Interviewer: One asparagine stands out at this site, met by a whole cluster of binder side chains. It belongs to a Bacteroidota protein annotated as a nuclear pore complex subunit, and the binder is a nanobody, numbered sequentially along its chain.

Target: MKPFESHEKEDSPFVIMDAENNNFMISGKSLPEDTFSFYGPILAWLKEYSANPNPKTEFNFKLIYFNTATSKSIVDILILLENIKKCGHDVIVKWHYPEDDEDIQDSGEEFANIIDIPFEQIPYEY

Starting nanobody: QVQLVESGGGLVQAEGSLRLSCLVSGDVPYIFTMGWYRQAPGKQREFVARIYGKGSTKYADSVRGRFTISKDNSKKTLYLQMGSLQPEDTAVYYCRLKSFETYWGQGTQVTVSS

Predicted structure:
Amino acid sequence: MKPFESHEKEDSPFVIMDAENNNFMISGKSLPEDTFSFYGPILAWLKEYSANPNPKTEFNFKLIYFNTATSKSIVDILILLENIKKCGHDVIVKWHYPEDDEDIQDSGEEFANIIDIPFEQIPYEY
Amino acid sequence: QVQLVESGGGLVQAEGSLRLSCLVSGDVPYIFTMGWYRQAPGKQREFVARIYGKGSTKYADSVRGRFTISKDNSKKTLYLQMGSLQPEDTAVYYCRLKSFETYWGQGTQVTVSS
Repeated sequence: MKPFESHEKEDSPFVIMDAENNNFMISGKSLPEDTFSFYGPILAWLKEYSANPNPKTEFNFKLIYFNTATSKSIVDILILLENIKKCGHDVIVKWHYPEDDEDIQDSGEEFANIIDIPFEQIPYEY
Repeated sequence: QVQLVESGGGLVQAEGSLRLSCLVSGDVPYIFTMGWYRQAPGKQREFVARIYGKGSTKYADSVRGRFTISKDNSKKTLYLQMGSLQPEDTAVYYCRLKSFETYWGQGTQVTVSS
């Protein structure tokens, strides 16, 4: 399956989804002008991936800031990942947050409490 | 449109108990948290208790062991059972619902007399 990559911009995060190298990351600032246009292709890629997923998928979020529209897209991503787990494949989400950012940390806890997949909260120094 | 209506406040003597209710109306696709906050005269609104979508809870240190948050999804109602009430618990209590947007009720007064 061809990798998906989107380069980081001022208001759009870096995205890499590479099944062969088992590398899944969304990082940076997410304030896209048109959230549907930005996240639509990401969701389409993940839906295709979910038909033949890796035995284990580690999906990484390392967001420094994101808006409400991005939160809706994150929930959609998490639902696709939860469906992969329900079909018998291992899935874990790694939620990276700056150690001194209570808002990003709280968002990870909230997401972890609405879906049934393992979440790992990972602090980092900024 | 989401609306939150609190009830169950009133005047109670110290060491007494009250049960607050918060009725949720409207369409709420995802509930990240529901909770109670309170504001005493001249003070900032402060966190009291929170319940997550899967049912786990968190409490402010000042109320842990005395207050219990719970919900009834079939009735679309959030509860706060308050026991061992003290005059310092006197405040307006607000229901909060965090979905993609945050919603607040108008509050219900709790007054604890010595």

How do they meet?

Designer: All structures and outcomes here are computed, not measured. The nanobody's CDR2 surrounds that asparagine, target Asn113. Tyr30 and Phe32 in CDR1 and Phe100 in CDR3 cover target Val75, while Lys58 and Lys98 pair with target Glu109 and Glu110.

Interviewer: The first variant makes P29E in CDR1 and R50K in CDR2, where neither residue has steady contact. What happens to the bound state?

Designer: It is predicted to be greatly stabilised, making this the current lead. Glu29 grazes target Lys72, and Lys50 grazes target Asp106. Complementary charges may explain it, though the contacts are faint and neither substitution is isolated.

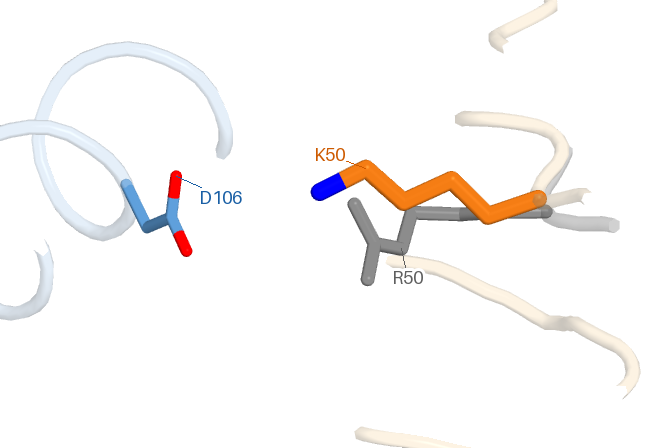
R50K beside target Asp106, with the old side chain gray, the new one orange and target residues blue. In every panel, a dashed line is a polar contact in that particular model; a bond that most other predictions lack is treated as absent in the text.

Interviewer: With S56T and K98N, is binding better or worse? Ser56 hydrogen-bonds to target Asn113, and Lys98 forms a salt bridge with target Glu110.

Designer: Far worse, by prediction. Thr56 only brushes Asn113. Asn98 and the binder's Thr33 hydrogen-bond to Glu110, but neutral partners probably cannot replace the charge pair.

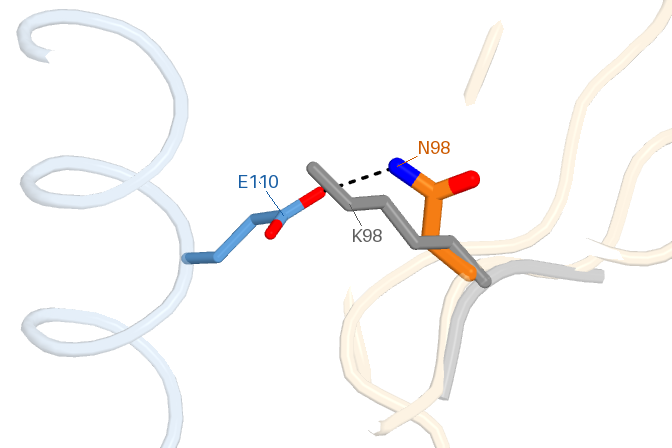
K98N beside target Glu110.

Interviewer: Are F32N and G53F a help or a hindrance? Phe32 rests against target Val75, Glu110, Phe111 and Ile114, while Gly53 skims Asn113.

Designer: A large predicted hindrance, with no reliable pose. Asparagine may be too polar for that greasy patch, and a ring at 53 may crowd the helix.

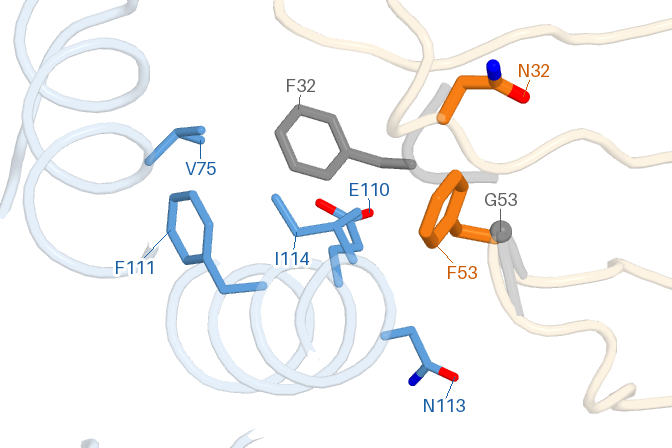
F32N and G53F laid onto the earlier pose, near target Val75, Phe111, Asn113 and Ile114.

Interviewer: How do K50I and Y52R affect the complex? Lys50 grazes target Asp106. Tyr52 hydrogen-bonds to target Glu109 and lies across it, Glu110 and Asn113.

Designer: They strongly destabilise it in the model. Ile50 has no steady partner, Arg52 keeps only Asn113, and Ser56 loses its hydrogen bond. Despite the nearby acids, arginine seems a poor replacement for a flat ring, though losing Lys50 may contribute.

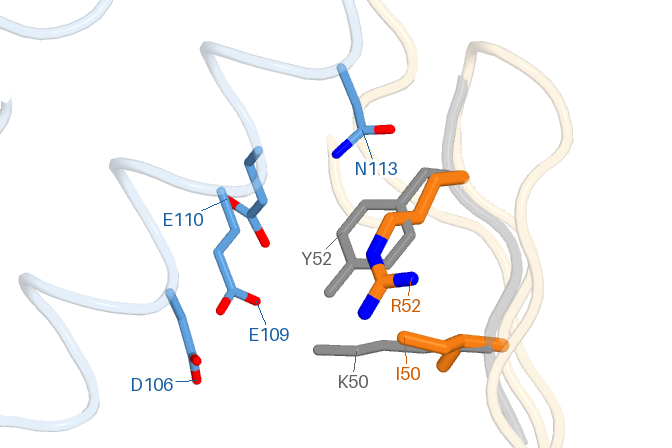
Y52R and K50I near target Asp106, Glu109, Glu110 and Asn113.

Interviewer: Would I31V with G53A bind better or worse? Ile31 lightly touches target Ile114, as Gly53 does Asn113.

Designer: Better, the prediction says, and this becomes the current lead. Val31 stays peripheral, while Ala53 settles against Asn113, perhaps filling a small gap. Tyr30 reaches Ile114, Tyr52 switches its hydrogen bond to target Asp106, and Lys54 makes a backbone hydrogen bond with Asn113, although Ser56 loses its own.

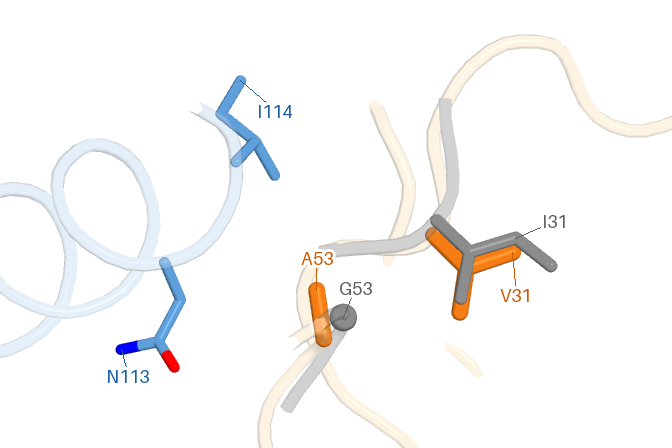
G53A and I31V beside target Asn113 and Ile114.

Interviewer: Your verdict on A53T and S56V? Ala53 sits against target Asn113, which Ser56 now just brushes.

Designer: An expected hindrance. Both new residues touch Asn113 only lightly, and the contacts just gained by Tyr30, Tyr52 and Lys54 disappear. Branched side chains may be too bulky here.

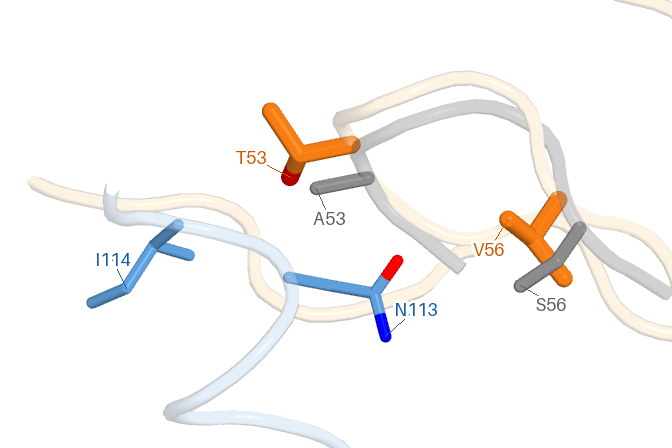
A53T and S56V beside target Asn113 and Ile114.

Interviewer: What do Y30F and K98G do to the bound state? Tyr30 covers target Val75 and Ile114, and Lys98 pairs with Glu110.

Designer: They are predicted to destabilise it severely, leaving no dependable pose. Losing the salt bridge again is a likely cause, though the missing hydroxyl could matter too.

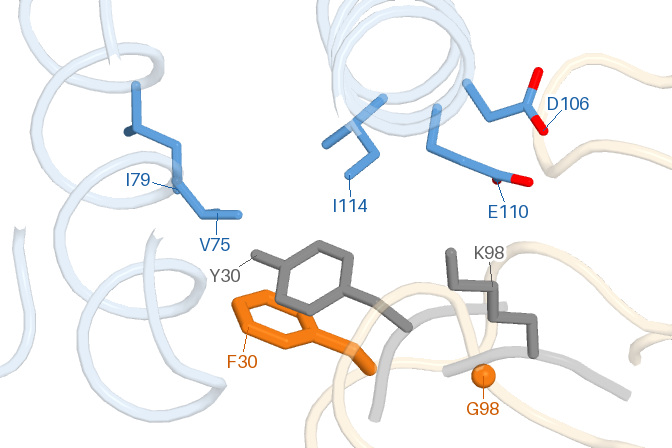
Y30F and K98G near target Val75, Glu110 and Ile114.

Interviewer: Better or worse with F32R and F100S? Phe32 contacts target Glu110, Phe111 and Ile114, and Phe100 contacts target Ser71, Lys72 and Val75.

Designer: Much worse in the model, with no convincing placement. Charged and small polar side chains presumably leave the hydrophobic surface poorly covered.

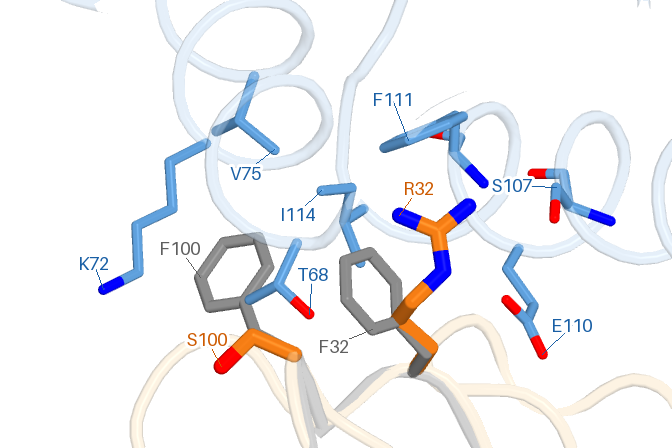
F32R and F100S laid onto the earlier pose, near target Lys72, Val75, Phe111 and Ile114.

Interviewer: Do S56L and F100L help or hinder? Ser56 skims target Asn113, and Phe100 spans Ser71, Lys72 and Val75.

Designer: They are predicted to hinder. Leu56 finds target Glu109, but Leu100 loses Val75, suggesting insufficient reach. Tyr30 also leaves Ile114, and Lys54 loses its backbone bond to Asn113.

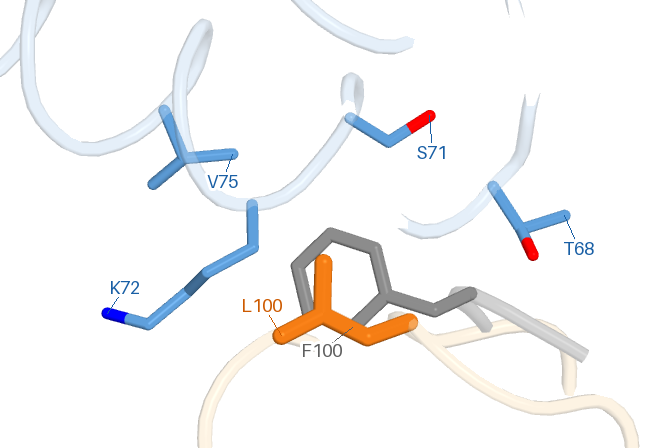
F100L beside target Ser71, Lys72 and Val75.

Interviewer: How does the complex respond to F100L with Y30M? Both original rings touch target Val75, and Tyr30 also meets Ile114.

Designer: The model has it destabilised. Leu100 again misses Val75, and Met30 keeps Val75 but not Ile114. Broad rings seem better at spanning these surfaces.

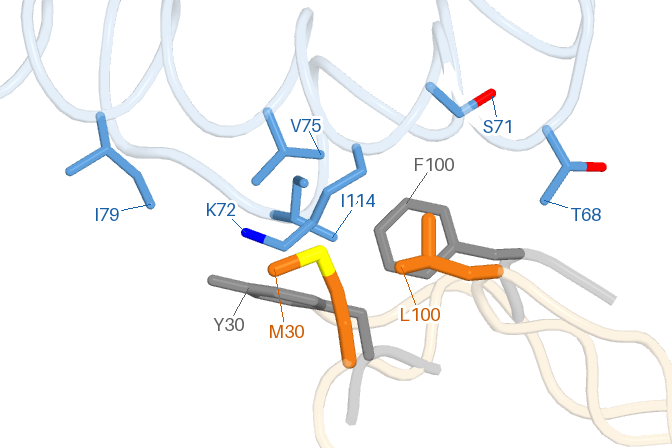
F100L and Y30M near target Ser71, Lys72, Val75 and Ile114.

Interviewer: Would Y52F with K54Y bind better or worse? Tyr52 hydrogen-bonds to target Asp106, and Lys54 to Asn113 and the backbone of Ile115.

Designer: Far worse, as predicted, and in a different pose. Phe52 lands on target Asp103, and Tyr54 on target Phe66, Thr68 and Ser71. Those lost hydrogen bonds may have kept CDR2 in register.

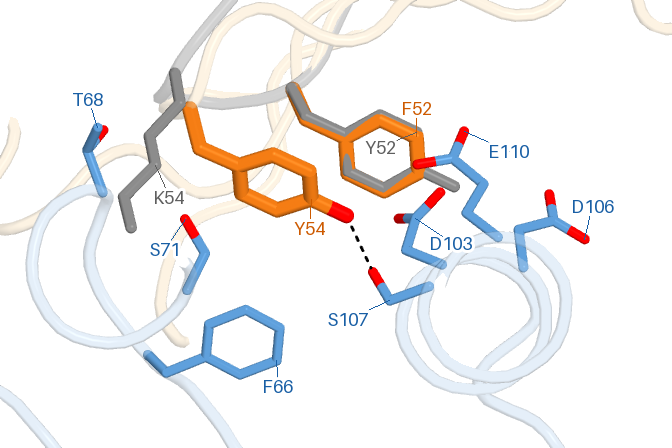
K54Y and Y52F near target Phe66, Thr68, Ser71 and Asp103, with the old binder laid onto the new pose.

Interviewer: And your verdict on F32E and F100Y? Phe32 lies on target Glu110, Phe111 and Ile114, and Phe100 on the Val75 helix.

Designer: A major computed hindrance, without a trustworthy pose. An acid beside Glu110 and nonpolar residues is the likelier culprit, so tyrosine at 100 cannot be judged separately.

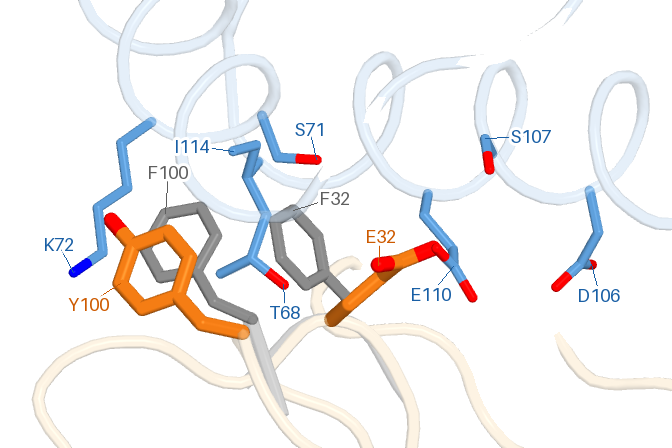
F32E and F100Y laid onto the earlier pose, near target Ser71, Lys72, Glu110 and Ile114.

Interviewer: What of the bound state under Y52K and F100T? Tyr52 lines the target's Asn113 helix, and Phe100 its Val75 helix.

Designer: It is predicted to be heavily destabilised, and no clear pose emerges. Removing a ring from each helix probably sacrifices too much packing.

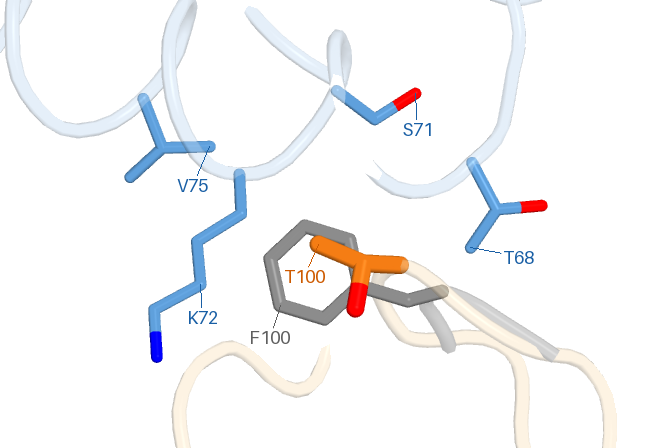
F100T beside target Ser71, Lys72 and Val75.

Interviewer: Better or worse with F32M and S56T? Phe32 meets target Glu110, Phe111 and Ile114, while Ser56 grazes Asn113.

Designer: Worse, in the prediction. Both replacements keep those partners, but Ala53 loses its packing on Asn113, and Lys54 its backbone bond there. Methionine may suit the patch yet brace it less firmly, or Thr56 may disturb CDR2.

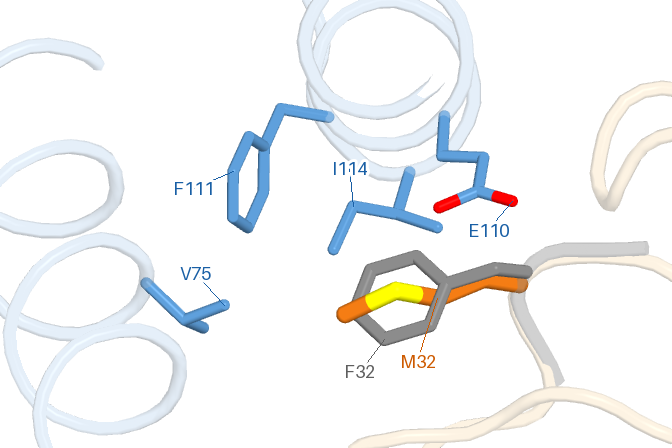
F32M beside target Val75, Glu110, Phe111 and Ile114.

Interviewer: Are T33A and T102S a help or a hindrance? Thr33 brushes target Glu110, and Thr102 in CDR3 has no steady contact.

Designer: A predicted help, giving a new current lead. Neither replacement holds the target, and Lys98 packs less against Glu110 while keeping its salt bridge. The contacts do not explain the gain.

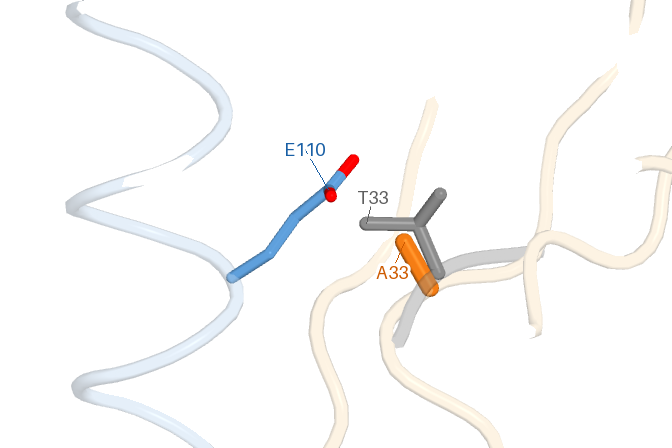
T33A beside target Glu110.

Interviewer: How do Y30F and Y52D affect the complex? Tyr30 covers target Val75 and Ile114, while Tyr52 bonds to Asp106 and lies along Glu109, Glu110 and Asn113.

Designer: The model shows strong destabilisation. Phe30 keeps both contacts, but Asp52 makes only a hydrogen bond to Asn113, and the lead's salt bridge from Lys50 to Asp106 is lost. A short acid among the target's acids is the probable problem.

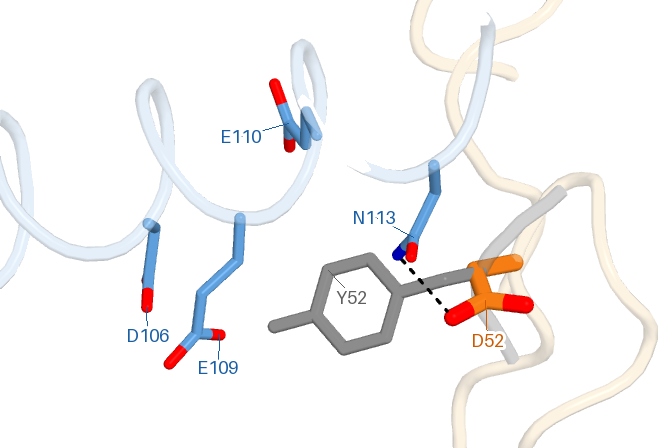
Y52D near target Asp106, Glu109, Glu110 and Asn113.

Interviewer: Which design comes out best?

Designer: The one carrying P29E, I31V, T33A, R50K, G53A and T102S. It has a confidently modelled interface and is predicted to bind far better than the start.

Final nanobody: QVQLVESGGGLVQAEGSLRLSCLVSGDVEYVFAMGWYRQAPGKQREFVAKIYAKGSTKYADSVRGRFTISKDNSKKTLYLQMGSLQPEDTAVYYCRLKSFESYWGQGTQVTVSS

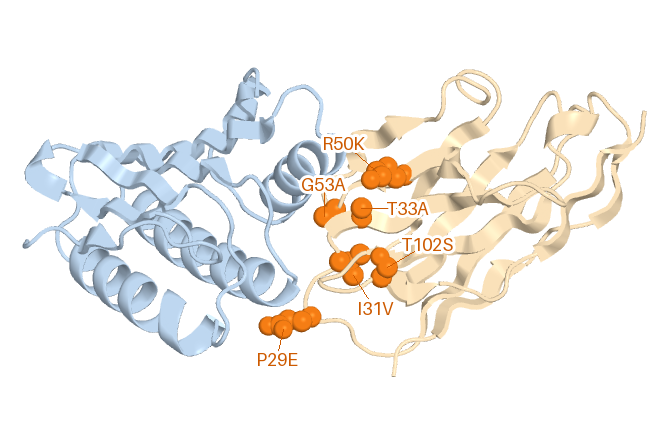
The final complex, with the target pale blue, the binder pale orange and side chains that differ from the start as orange spheres.

Interviewer: What does this target want from a binder?

Designer: The predictions favor aromatic rings at binder positions 30, 32 and 100, covering target Val75, Phe111, Ile114 and the neighbouring Ser71 and Lys72. They favor lysines at 50 and 98 for target Asp106 and Glu110, and tyrosine at 52, which both packs on the helix and hydrogen-bonds to Asp106. Around target Asn113, they favor a small alanine at 53, with Lys54 bonding to the nearby backbone.

They disfavor polar or charged residues at 32, charge at 52, smaller side chains at 100, bulk at 53 or 56, and losing Lys98's charge. Since the substitutions come in pairs, each individual preference remains an inference.